User: The target is a DUF4829 domain-containing protein from Tissierellia, possibly a single domain of it: MWTWYFIIRGENIMNRGFRILLAIMILFSLTGCKGKTDGDITIDKGDSSKFSEAEIDSAIKVVKDNFSFPGSKLKAVSYDEDKSEDAIKDFMEYGKGEGSDIDPNNIIALFSEFDVTGKNPVLSKGEYKNYSWILVREDKDKEWKIEDQGY

The starting design is a 68-residue minibinder: MSEEEFERFLEDFKRRVARIKAENPDLSPEELAASVSFLYPEFRFLVRRGELSREQKERFREAARRAV

Where do they meet?

Advisor: Mostly along binder helix 2. Its F38 sits among target F69, F114, V122, L123 and Y131, while its R44 and R48 form salt bridges with target D148 and D90. Helix 3 reaches target Y94 and E98. All structures and binding outcomes here are computed, not measured.

User: With that as the template, what does E23D/R48L do?

Advisor: The modelled interaction gets weaker. In helix 2, leucine keeps R48's contact with target Y94 but cannot pair with D90. In helix 1, D23 loses a glancing contact with target K119, and the binder shifts. The missing salt bridge is the likelier cause, though neither change is isolated.

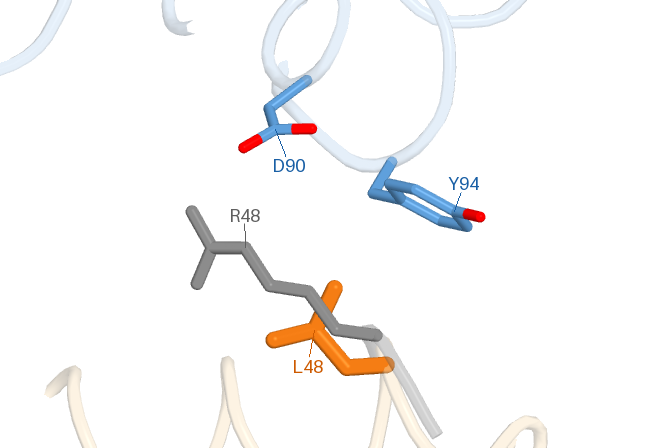
R48L beside target D90 and Y94, with the old side chain gray, the new one orange and target residues blue. Throughout, dashed lines are the polar contacts of just the one model drawn; the description keeps to bonds found in a majority of the models.

User: What about S35H, in helix 2?

Advisor: This mutant comes out far behind in the prediction. Serine rests against target P121, whereas with histidine the binder has no reliable placement. The larger ring may be hard to accommodate in this template.

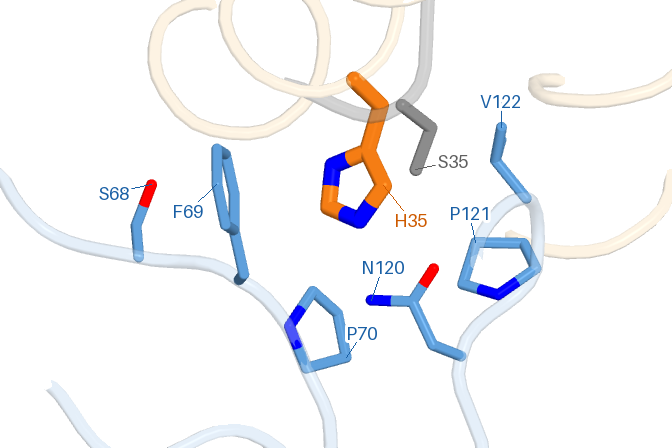
S35H near target F69, P70, N120 and P121.

User: And its neighbor, A34S?

Advisor: It comes out ahead in the prediction and becomes the template. Serine keeps alanine's packing against target F69 and adds a hydrogen bond to the S68 backbone, plausibly anchoring the helix at little cost in bulk. The binder shifts, bringing its E31 against target S68 and its F38 against target Y151.

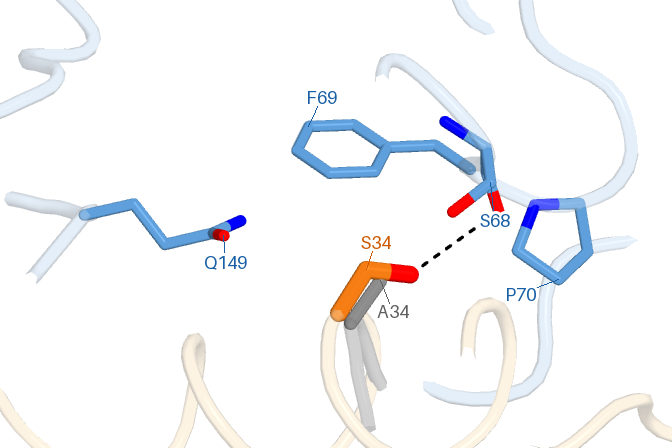
A34S beside target S68 and F69.

User: How does S34D/R61Y fare?

Advisor: Predicted binding weakens. D34 still touches target F69 and hydrogen-bonds to S68 and Q149, but puts a charge beside an aromatic ring. In helix 3, Y61 lies against target K96, giving up arginine's bond to the Y94 backbone and its salt bridge with E98. Either change could be responsible.

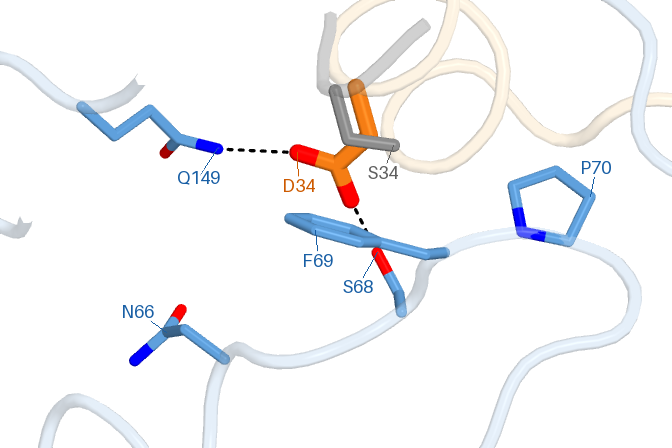
S34D with target S68, F69 and Q149.

User: What happens with L27I/L39V?

Advisor: The modelled interaction gets much weaker. Binder loop residue L27 covers target P70 and P121, while isoleucine only grazes P121. In helix 2, V39 brushes target W4 and V122, where leucine had no lasting contact. The binder moves, separating its S35 from target P121 and its R48 from target Y94. Both new side chains branch near the backbone, which may disturb the fit.

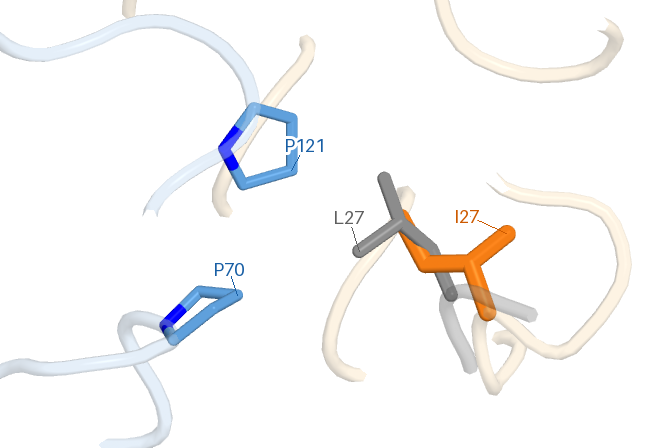
L27I next to target P70 and P121.

User: And E30R/S35H?

Advisor: The modelled interaction gets stronger, and both changes enter the template. E30 made a backbone hydrogen bond to target S68; arginine lies along N66 and S68 and bonds to Q149. H35 extends serine's contact with target P121 to F69, P70 and V122, and hydrogen-bonds to N120. Since S35H alone did badly in the starting design, histidine seems to need binder S34, R30 or both.

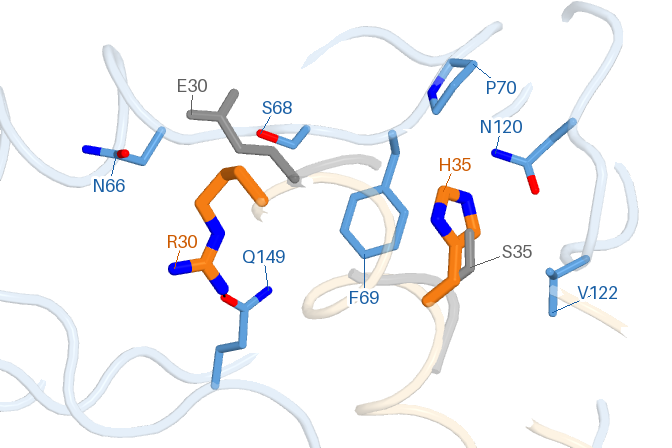
E30R/S35H among target N66, S68, F69, N120 and Q149.

User: Further along helix 2, what about F38S/P41I?

Advisor: It falls far behind in the prediction, with no dependable bound arrangement. Binder F38 had nestled among target F69, F114, L123, Y128, Y131 and Y151, and binder P41 against Y151. Small, polar serine probably leaves that aromatic pocket empty, though isoleucine may contribute.

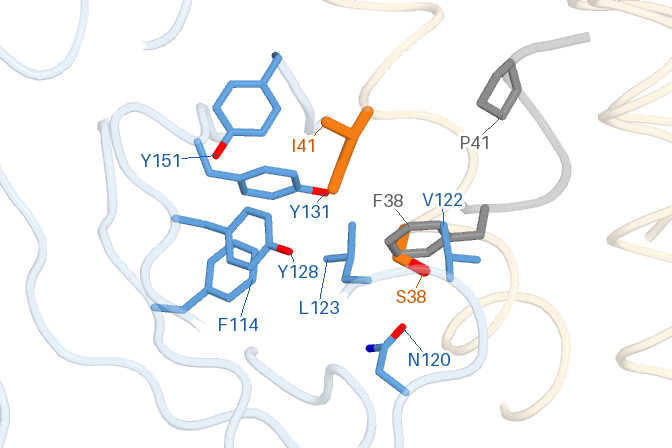
F38S/P41I with target F114, L123, Y128, Y131 and Y151.

User: What does N24L/R61S give?

Advisor: A much weaker modelled interaction, and no trustworthy placement. In the template, loop residue N24 touches target P121, while R61 bonds to the backbone of target Y94 and G95 and pairs with E98. Serine lacks that reach and charge, but its effect cannot be separated from leucine's.

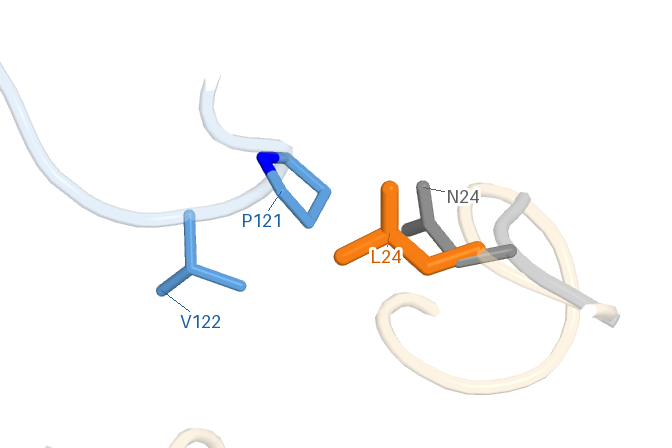
N24L laid onto the template's pose, near target P121 and V122.

User: And R30L/R44N?

Advisor: This mutant lands far behind in the prediction and cannot be placed with confidence. Binder R30 had contacted target N66, S68 and Q149, and binder R44 had held target D148 and the Y151 backbone. Both replacements are shorter and neutral, so they probably remove polar anchors from helix 2.

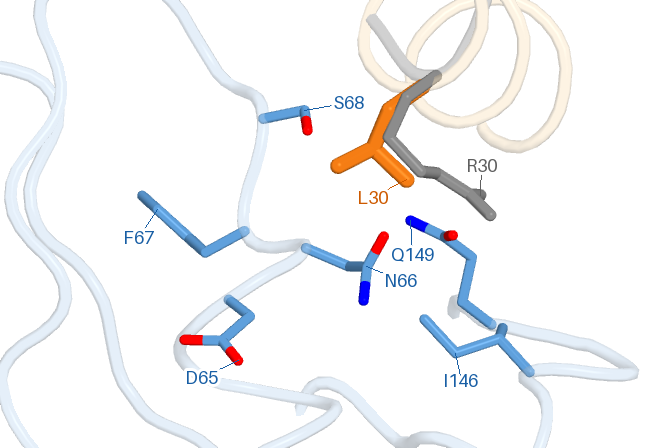
R30L laid onto the template's pose, near target N66, S68 and Q149.

User: How about E31A, in the same helix?

Advisor: Predicted binding strengthens, so A31 joins the template. Glutamate touched target S68 and P70; alanine keeps only S68, while binder R30 gains target I146. The acid had no salt bridge to the target, so removing it may spare the cost of partly burying a charge.

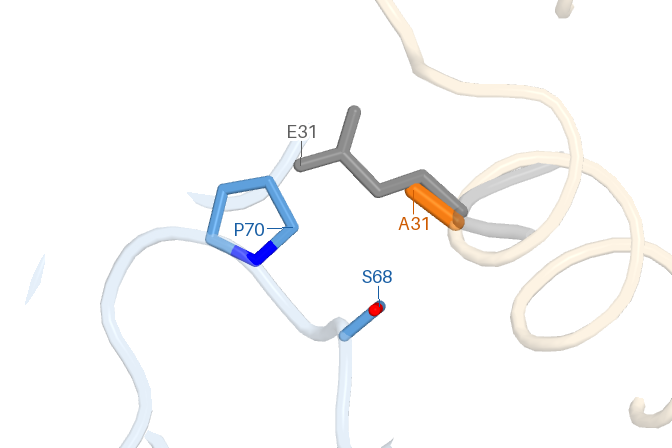
E31A beside target S68 and P70.

User: What does R16V do in helix 1?

Advisor: It comes out behind in the prediction. Arginine had no persistent partner on the target, and valine meets target W4, but the binder shifts and its F38 loses target F114. The new hydrophobic contact apparently does not repay the change, perhaps because valine suits helices poorly.

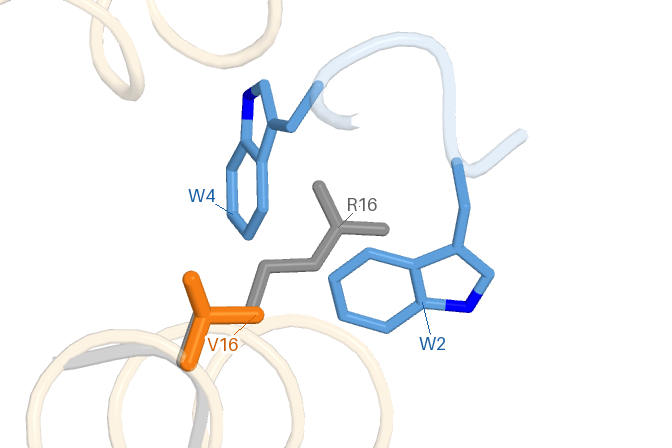
R16V near target W2 and W4, with the old binder laid onto the new pose.

User: And K57R, in helix 3?

Advisor: The prediction is about level, so the template keeps lysine. Both side chains form a salt bridge with target E98, suggesting that either positive group serves here.

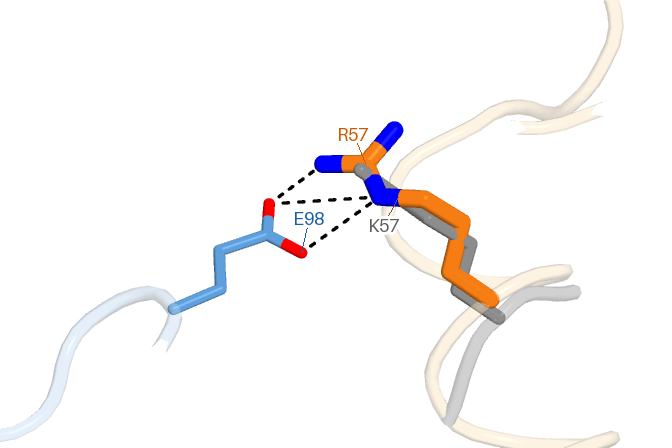
K57R opposite target E98.

User: What about R16L/P41R?

Advisor: The modelled interaction weakens. L16 gains a contact with target W4, and R41 touches target Y151 as proline did. As the binder shifts, its F38 and L39 pick up target V122, but F38 leaves target F69 and F114, and binder S37 loses its bond to target Y131. Neither change can be blamed alone.

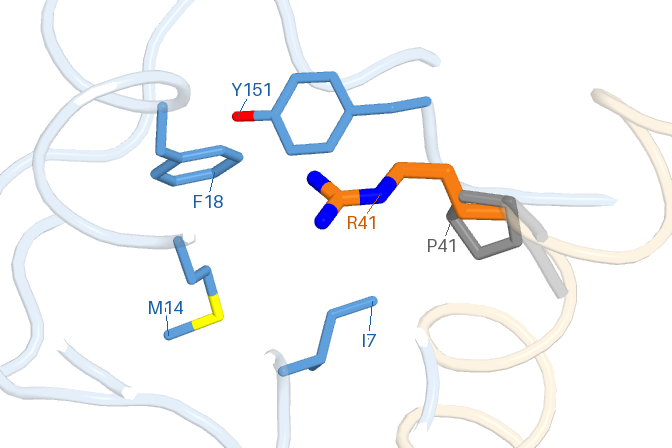
P41R near target I7, M14, F18 and Y151, with the old binder laid onto the new pose.

User: How does R44P fare?

Advisor: It ends up far behind in the prediction. Proline loses arginine's salt bridge to target D148 and its packing against Y151, and may also distort helix 2. The effects spread: binder R30 leaves target N66 and I146, and binder H35 leaves target P121. New contacts with target P70, V122 and K96 evidently do not compensate.

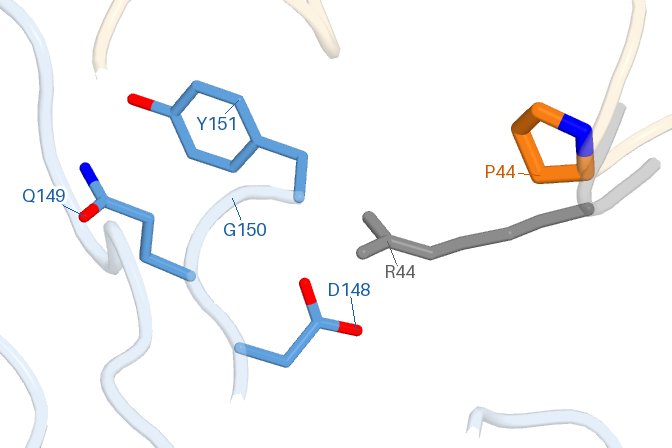
R44P beside target D148, Q149 and Y151.

User: And P41T?

Advisor: Predicted binding is essentially unchanged, and the template stays. Threonine only skims target Y151, where proline packed. The binder moves, its S37 trading target Y131 for D148 and the Q149 backbone, and its F38 trading target F69 and F114 for V122. These exchanges may roughly cancel.

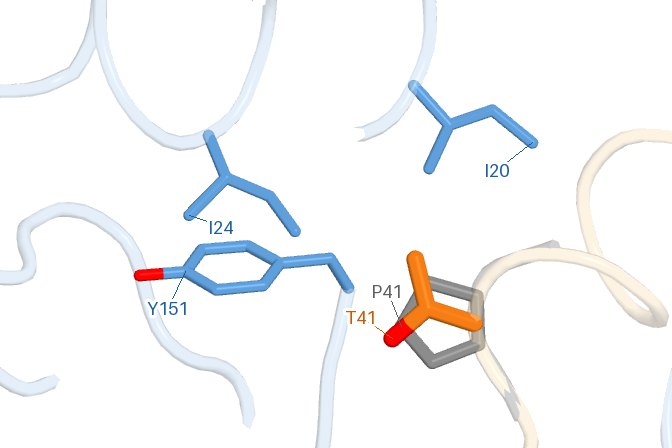
P41T near target I20, I24 and Y151, with the old binder laid onto the new pose.

User: What does E42P/V47I do?

Advisor: This mutant comes out ahead in the prediction and becomes the template. Both changes lie in helix 2. P42 brushes target W4, where glutamate had no stable contact, and I47 rests on target Y94 as valine did. Isoleucine may cover the ring better, or proline may favor the accompanying shift in pose, but the contacts do not settle it.

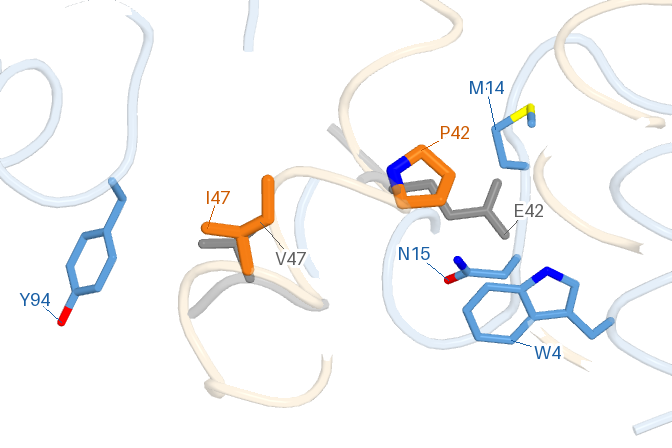
E42P/V47I near target W4 and Y94, with the old binder laid onto the new pose.

User: What about F9L/I20V, in helix 1?

Advisor: The modelled interaction gets far weaker, leaving the binder's position uncertain. Binder F9 had packed against target Y5, and binder I20 against target V122. Both replacements are smaller, which could loosen these contacts or the binder's own core.

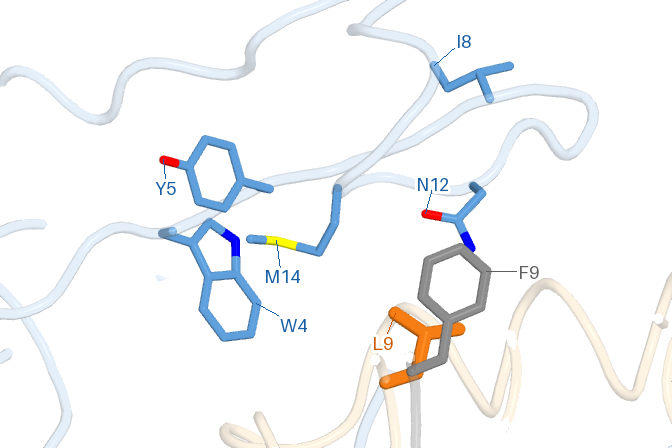
F9L near target W4, Y5 and I8.

User: And P41T/K57R?

Advisor: It comes out behind in the prediction. R57 keeps the salt bridge to target E98, while T41 hardly reaches target Y151. Binder S37 again switches partners, and binder F38 loses target F69 and F114, this time without gaining V122. Each change was neutral alone, before E42P/V47I, so either their combination or the newer template may account for the difference.

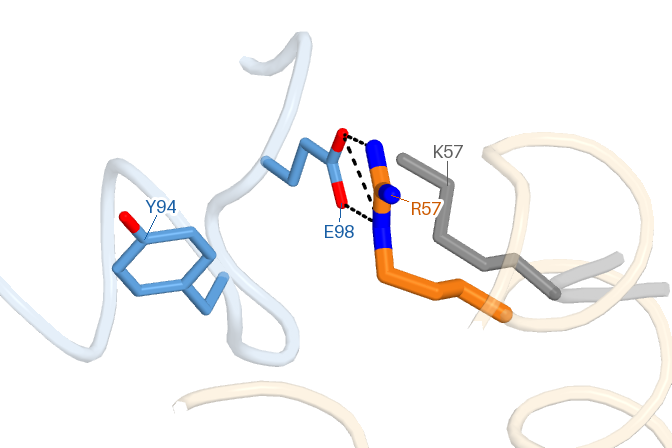
K57R with target Y94 and E98.

User: Which design is best overall?

Advisor: The one carrying E30R/E31A/A34S/S35H/E42P/V47I, which is far ahead of the start in the prediction and has a confidently modelled interface: MSEEEFERFLEDFKRRVARIKAENPDLSPRALASHVSFLYPPFRFLIRRGELSREQKERFREAARRAV

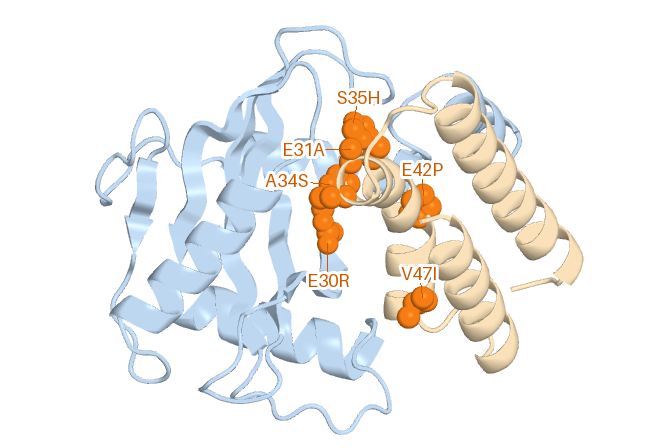
The final complex, with the target pale blue, the binder pale orange and side chains that differ from the start as orange spheres.

User: So what does this target want from a binder?

Advisor: The predictions favor a helix with a large aromatic at binder position 38, filling the pocket around target F69, F114 and Y131. Nearby they favor small residues at 31 and 34, with a hydroxyl at 34, and binder R30 together with H35, reaching target Q149 and N120 respectively.

They also favor positive side chains facing the target's acids: binder R44 at D148, R48 at D90, and K57 and R61 at E98. Hydrophobic binder residues F9, I20 and I47 cover target Y5, V122 and Y94. Several of these preferences rest on paired changes, so individual contributions are uncertain.

The predictions argue against proline at 44, removing the interface arginines, shrinking the hydrophobic anchors, or adding an aliphatic residue at 16 to reach target W4. Histidine at 35 is favored only in the company of binder R30 and S34, so those three are best kept together.